# Mutational analysis of a minibinder against a bacterial carrier domain

The target is a carrier domain-containing protein from Pseudomonadota. Its binding site spans helices and adjoining loops, where hydrophobic side chains lie among several acidic ones.

Target sequence: MSTQGLEVIYTAIDELNAQSDDAPIAKDPDTRLFGADGGIDSLALVNLVVALEQNIEDTLGKTVVLVHEDVMAMENNPFNTVATLAEYLNGVLAEA

Starting minibinder, 91 residues: SLPGLEAELAALKAPKQFLLAPLVKILVKYAELQRELYRAKKAGDKDLAKATQDAINDVKKTKKANDKVSDPINKKLDKQIAKVEKQIANN

Folding the sequences together gives this model.
């Protein structure tokens, strides 16, 4: 069974929180990440998503690029919440 | 009216998108540099890792300068967009 996107994200959140003095990212599907009020720092968002890309490459041997201009410029991009990111990641992992 | 509200929302989203474009370019560059830093460290290329970290620090400064300009405008637009979106949802 493929790893659920939510669990992969929570693992990356734990790794990032352990490395950072910044306020910890909450492990909740409704956690806001990019864009609207209540989002995390956008550099922290990119650190999280690049960590996801690297973990996927290390564990599955698949190179994915989740951070790119076309996706991030969308109003309803997948980086809005942990839940939307998990759905996006589930789709990417299912195609792989 | 719903068509009027959707037109108002579109008018608010255009300046939001204009402000977002430079931030997205900064963030994409930051991601490219973070991937390069990871690869440089795995390859043991200390000169590349240092140059890449210096470039990352420069991008962070660029983001801070961009945020000082965009943050107050984004806050006003976000509040207006939220009000219109709530009105749309109530129709």
């Amino acid at each position: 069974m493929s790893t659920q996107g939510l669990e992969v994200i929570y693992t990356a959140i734990d790794e990032l929180n352990a490395q950072s003095d910044d306020a910890p990212i909450a492990k909740d599907p409704d956690t806001r990440l990019f864009g609207a009020d209540g989002g995390i720092d956008s550099l922290a968002l990119v650190n999280l998503v690049v960590a996801l890309e690297q973990n996927i490459e290390d564990t599955l041997g698949k190179t994915v690029v989740l951070v790119h201009e076309d996706v991030m410029a969308m109003e309803n991009n997948p980086f809005n919440t942990v839940a939307t990111l998990a759905e996006y990641l589930n789709g990417v992992l299912a195609e792989a | 009216s719903l068509p009027g509200l959707e037109a108002e929302l579109a008018a608010l989203k255009a300046p939001k998108q204009f402000l977002l474009a430079p931030l997205v370019k900064i963030l994409v560059k930051y991601a490219e540099l973070q991937r390069e830093l990871y690869r440089a460290k795995k390859a043991g290329d200390k000169d590349l890792a240092k140059a890449t970290q210096d470039a990352i620090n420069d991008v962070k400064k660029t983001k801070k300068a961009n945020d000082k300009v965009s943050d107050p405008i984004n806050k006003k637009l976000d509040k207006q967009i939220a009000k219109v979106e709530k009105q749309i949802a109530n129709n």

None of these binders has been made or assayed, and all structures and outcomes are computed.

In the starting model, binder helix 1 supplies most of the interface. Its L20, L23, V24, L27 and A31 cover a surface that includes target F34, V46, V67 and M72, while its K13, K25 and R35 pair with target E75, E69 and E53, respectively. Binder helix 2 rests K60 and K63 against target L43. Each variant is built on and compared with the reference, the best design so far, which is initially the starting sequence.

Variant 1. With K25R, Y30I and R35Q, the predicted grip on the target is far looser than before. The binder loses the salt bridges from K25 to target E69 and from R35 to target E53. Its Y30 lies against target L43 and V46 and hydrogen-bonds to N47, whereas the smaller isoleucine only grazes L43. Any of these losses could contribute.

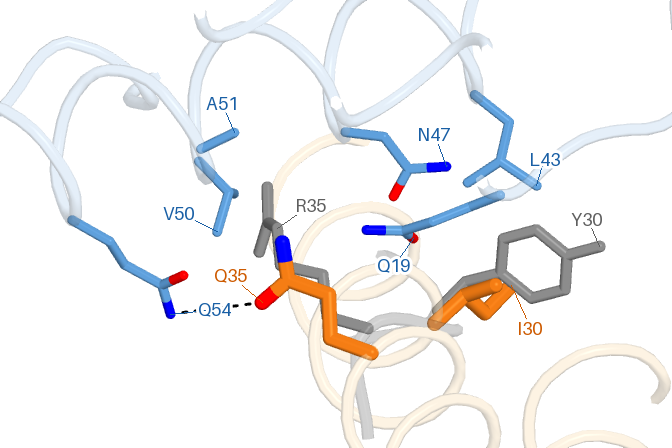
R35Q and Y30I near target L43, N47, V50 and Q54, with the old binder laid onto the new pose, old side chains in gray, new ones in orange and target residues in blue. Only one of the repeated predictions is pictured each time, with dashes for its possible hydrogen bonds; a bond that most other predictions lack is treated as absent in the text.

Variant 2. Q17R, K42R and K63T leave the modelled hold on the target looser than that of the reference. Binder R17 lacks the glutamine's hydrogen bond to the backbone of target A73, and T63 still touches target L43 but no longer bonds to S42. A new salt bridge from binder R42 to target D58 apparently does not compensate.

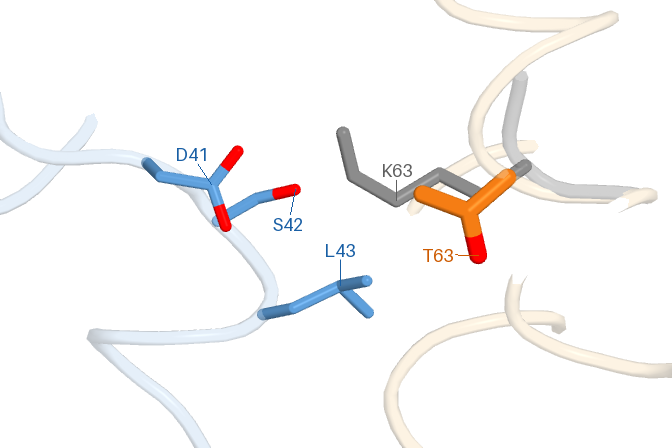
K63T beside target D41, S42 and L43.

Variant 3. Between the reference and the variant carrying V28L, Y30K and Y38D, the better predicted binder is the reference, by a wide margin. The variant cannot be placed reliably on the target, so its contacts are unknown. It removes two binder tyrosines that hydrogen-bond to target N47 and D58, and an aspartate at binder position 38 might also repel D58.

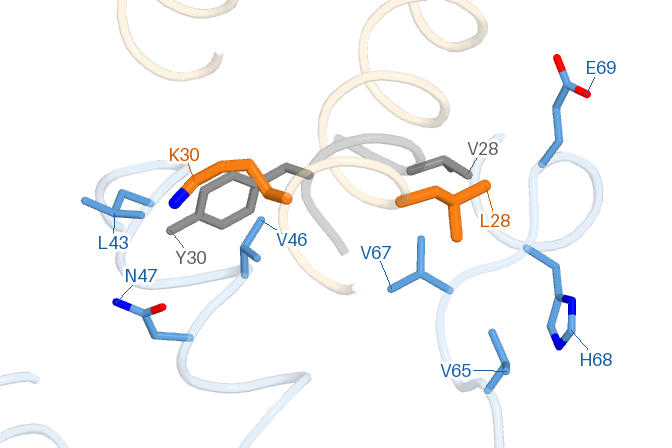
Y30K and V28L with target L43, V46, N47, H68 and E69.

Variant 4. After Y30W, Q34W and R35E, computed binding deteriorates sharply. Binder W30 preserves most of the tyrosine's contacts, and W34, like the glutamine, only skims the target. The clearest change is at binder position 35, where a salt bridge to target E53 gives way to two neighboring negative charges. Repulsion is a plausible cause, although the tryptophans cannot be excluded.

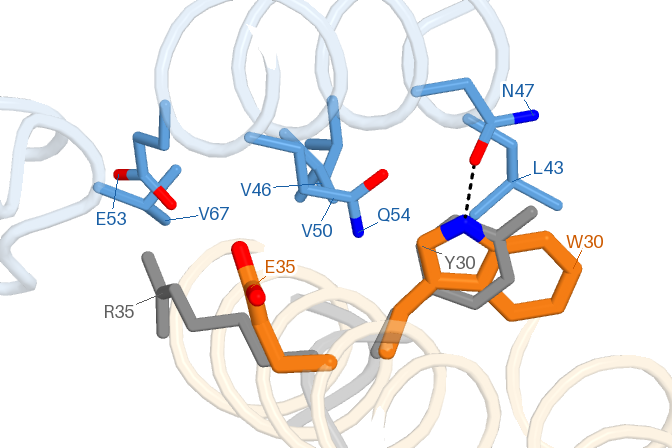
Y30W and R35E with target L43, V46, N47, V50 and E53.

Variant 5. K63I is flagged in the prediction as a possible affinity loss. Isoleucine keeps the contact with target L43 but cannot make the lysine's hydrogen bond to target S42. Binder D67 also now sits close to target D41, which suggests that the lysine's positive charge helps these two acidic groups tolerate each other.

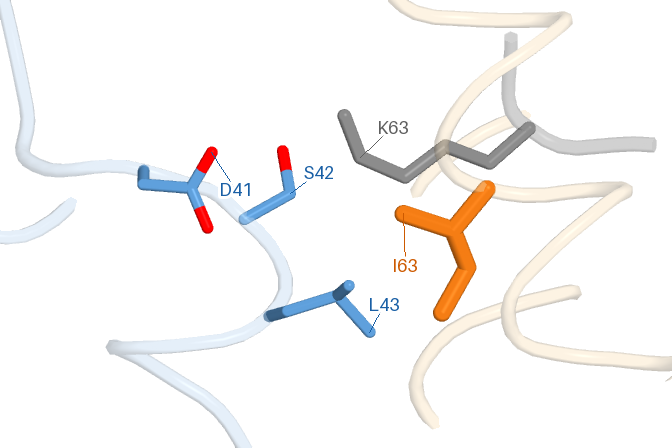
K63I beside target D41, S42 and L43.

Variant 6. With K13L, V28L and K63P, the expected grip is much looser than before. Binder L28 adds a contact with target V67, but the salt bridges to target E75 and E69 disappear, as do the hydrogen bonds to target S42 and A73. Binder D67 again approaches target D41, and proline may additionally distort helix 2.

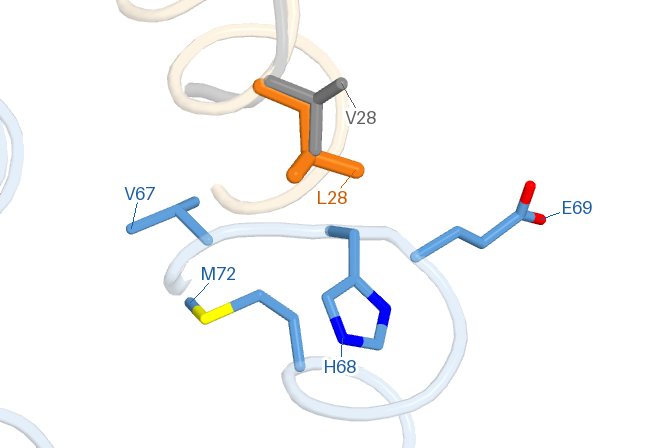
V28L with target V67, H68, E69 and M72.

Variant 7. E6R, Y30K and Y38D leave the predicted hold far looser than that of the reference. No dependable binding arrangement emerges. Binder E6 has no stable target contact to lose, and the other two mutations are shared with variant 3, so suspicion falls on replacing the tyrosines, without distinguishing between them.

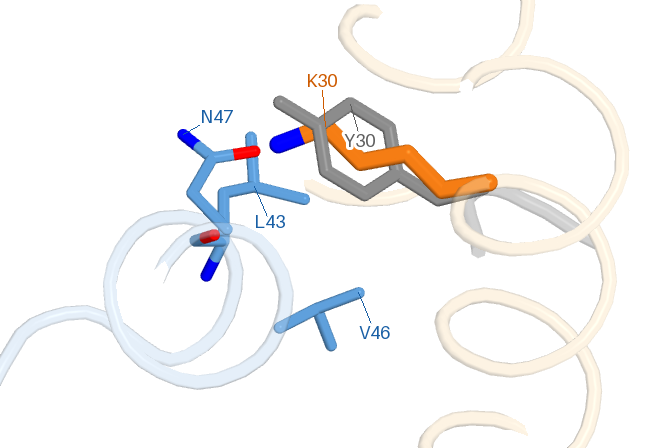
Y30K near target L43, V46 and N47, with the variant laid onto the earlier design's pose.

Variant 8. Of the reference and the variant with L20S, L27E and E85D, the reference is modelled to bind better. Binder L20 and L27 both lean on target F34, and neither replacement does. Binder E27 hydrogen-bonds to target S42, but holding a carboxylate against target V46 and M72 probably carries a desolvation cost. Binder position 85 has no lasting target contact in either form.

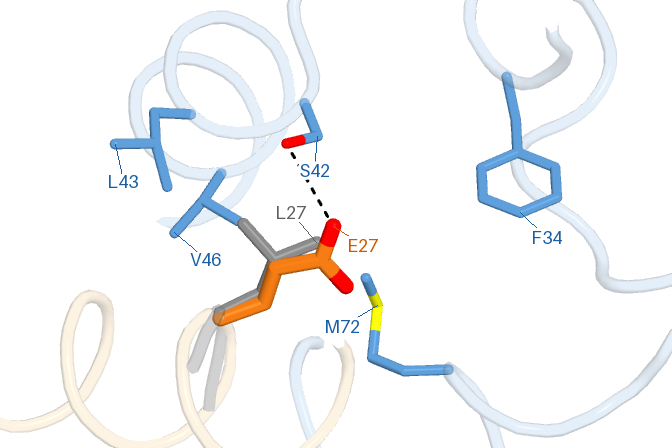
L27E among target F34, S42, L43, V46 and M72.

Variant 9. After L20V, A31L and K60F, predicted binding deteriorates. Binder V20 and F60 retain contact with target F34 and L43, respectively, and L31 reaches target V46 and V49 as well as V67. Elsewhere, binder L27 leaves target F34 and binder Y30 leaves target N47. This mixture of gains and losses does not identify the mutation responsible.

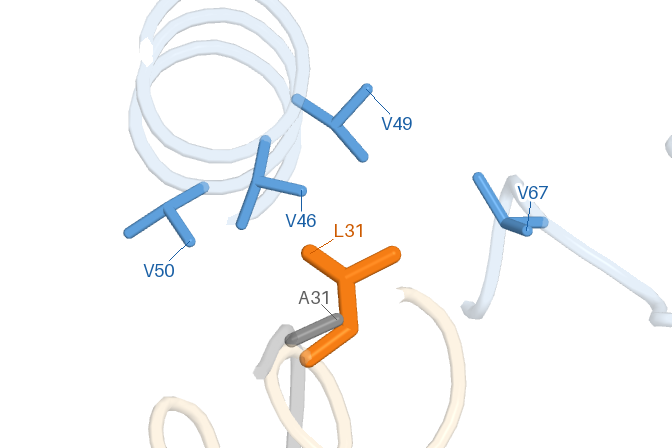
A31L facing target V46, V49, V50 and V67.

Variant 10. A31I registers as a possible gain in computed affinity. Alanine touches only target V67, whereas isoleucine spans V46, V49 and V67, probably filling hydrophobic space that a methyl group leaves empty. The gain comes although binder L27 and Y30 lose the same contacts as in variant 9, so that earlier decline may reflect leucine's shape or the accompanying mutations. A31I is carried forward in the new reference.

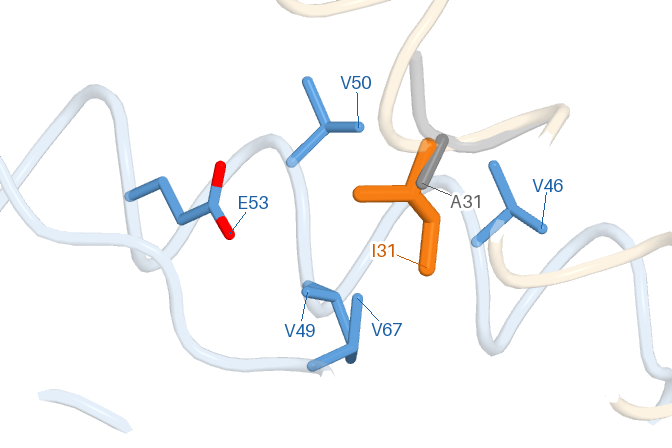
A31I facing target V46, V49, V50, E53 and V67.

Variant 11. With Q17R, L20M and K42E, the modelled grip is far looser than before. In the reference, binder Q17 engages target A73 and E75, and binder L20 covers the target loop from F34 to A36. The variant has no trustworthy pose for comparison. Placing binder E42 near target E57 could be unfavorable, but this remains conjecture.

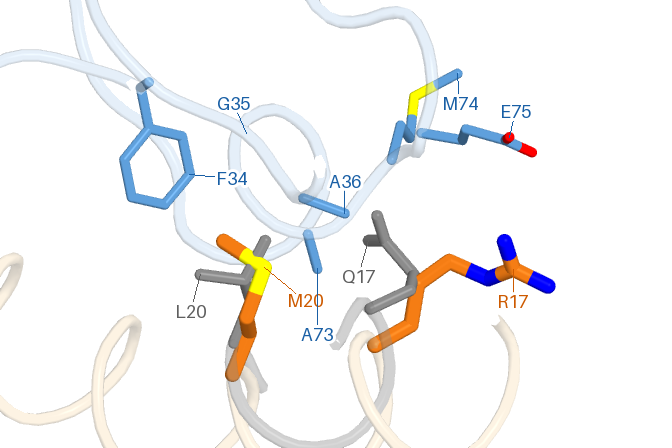
L20M and Q17R with target F34, G35, A36, A73 and E75.

Variant 12. Q17R, V24Y and Y30F leave the expected hold looser than that of the reference. As in variant 2, binder R17 gives up the hydrogen bond to target A73. Binder Y24 keeps the valine's contacts with target F34 and M72 and bonds to the H68 backbone, but loses E69 and A73, perhaps because of its bulk. Binder F30 packs much as the tyrosine does.

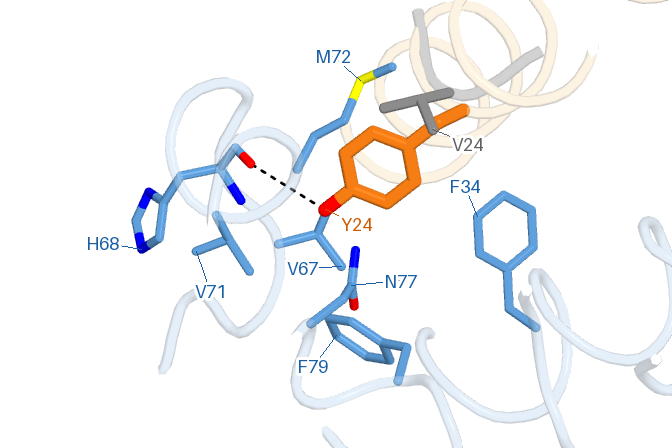
V24Y with target F34, V67, H68, V71 and M72.

Variant 13. Between the reference and the variant with L20M, V24I and R35Y, the reference is by far the better predicted binder. Binder M20 and I24 touch the same residues as their predecessors. Binder Y35 lies against target E53, Q54 and T63 and hydrogen-bonds to E57, but cannot replace the arginine's salt bridge to E53. That lost charge pair is a likely, though not isolated, contributor.

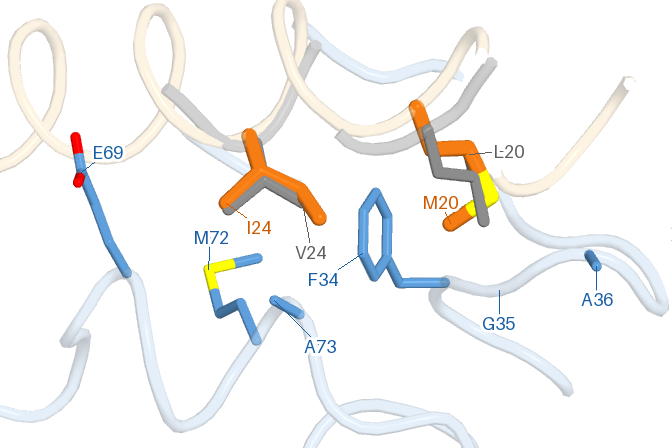
V24I and L20M with target F34, G35, A36, E69, M72 and A73.

Variant 14. After K16L, R35Y and K63N, computed binding deteriorates greatly, and the binder's placement becomes uncertain. In the reference, these positions contact target A36, E53 and S42, respectively. Each mutation removes a positive charge, which plausibly weakens attraction to this acidic target.

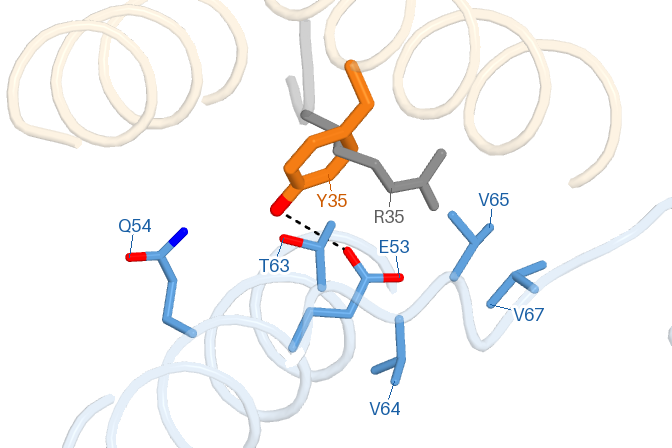
R35Y near target E53, Q54, T63 and V65.

Variant 15. L23Y is flagged as a large predicted affinity loss. Binder L23 only brushes target F34 and S42, while the tyrosine settles against both, and neighboring binder L27 trades target S42 for F34. The contacts do not explain so large a decline, although the ring may crowd this part of the interface.

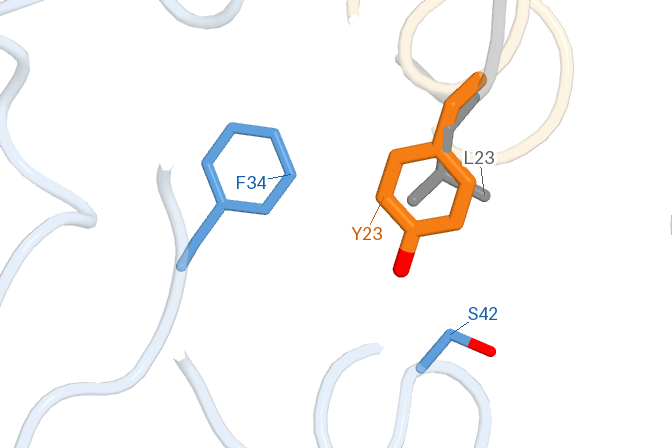
L23Y beside target F34 and S42.

Variant 16. The K25F variant's modelled grip is looser than before. Both lysine and phenylalanine rest against target E69, and no other contact changes. An uncharged ring is presumably a poorer neighbor for glutamate, even though the lysine forms no salt bridge in this reference.

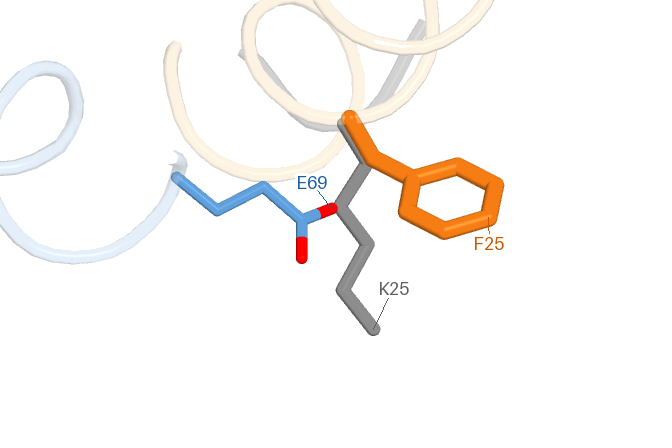
K25F beside target E69.

Variant 17. K25L leaves the predicted hold looser than that of the reference. Leucine also maintains the contact with target E69. Since aromatic and aliphatic replacements both fall short, the lysine's charge probably matters more here than packing does.

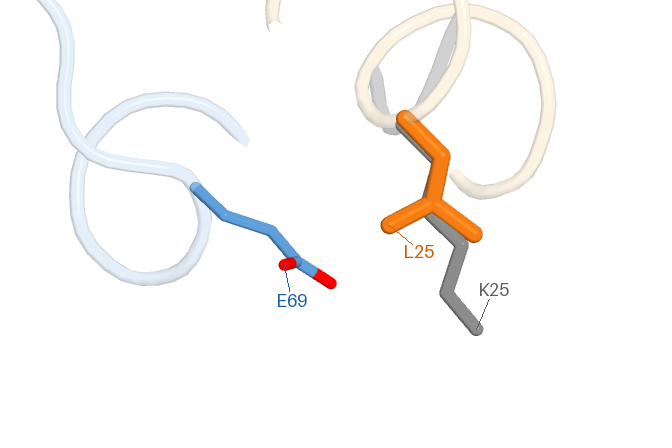
K25L beside target E69.

Variant 18. Of the reference and the variant with L20M, I31Y and K42N, the better predicted binder is the variant. Binder Y31 keeps target V46 and V67, gives up V49, and extends to V50, E53 and V65. It also hydrogen-bonds to target E53 and the L66 backbone, so ring and hydroxyl both find partners. Binder M20 covers the same loop as leucine, and N42 loses the lysine's marginal contact with target E57. Binder L27 regains target F34 and M72, and binder Y30 again bonds to target N47. I31Y is the likeliest source of the gain, though it is not tested alone, and all three mutations are kept.

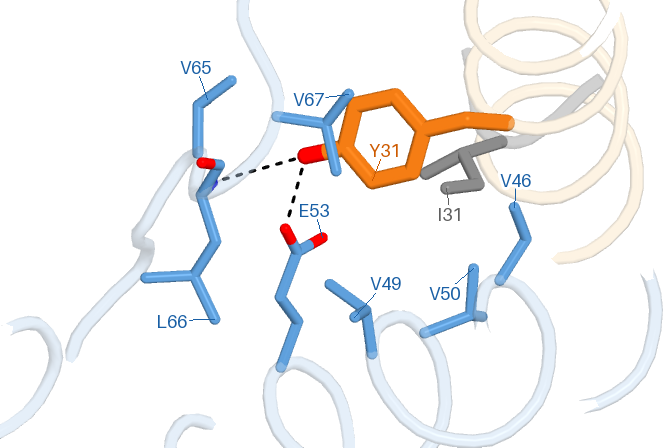
I31Y among target V46, V49, V50, E53, V65, L66 and V67.

Variant 18 is the best design overall. It differs from the start by L20M, A31Y and K42N, is predicted to bind better, and has a confidently modelled interface.

Final sequence: SLPGLEAELAALKAPKQFLMAPLVKILVKYYELQRELYRAKNAGDKDLAKATQDAINDVKKTKKANDKVSDPINKKLDKQIAKVEKQIANN

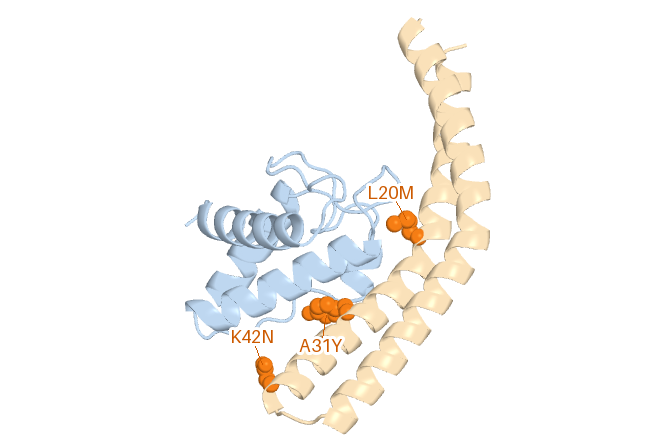
The final complex, with the target in pale blue, the binder in pale orange and the side chains changed by L20M, A31Y and K42N as orange spheres.

The predictions favor a helix with a hydrophobic center and polar or positive side chains around it. The clearest opportunity is binder position 31, which faces the target's cluster of valines. Isoleucine there outperforms alanine, and the best design uses tyrosine, which also reaches polar partners on target E53 and L66. Over target F34 and M72, the favored designs keep methionine or leucine at binder position 20, together with V24 and L27.

Around this center, the predictions favor binder K25 beside target E69 and binder K63 near target D41, S42 and L43, each supported by single mutations. Evidence from combined mutations also supports retaining binder R35 for target E53, Q17 for the target A73 backbone, and Y30 and Y38 for target N47 and Q54. The changes to avoid are tyrosine at binder position 23 and hydrophobic replacements for K25 or K63. Less certainly, they include acidic side chains at binder positions 27, 35 or 38, lysine at 30 and arginine at 17.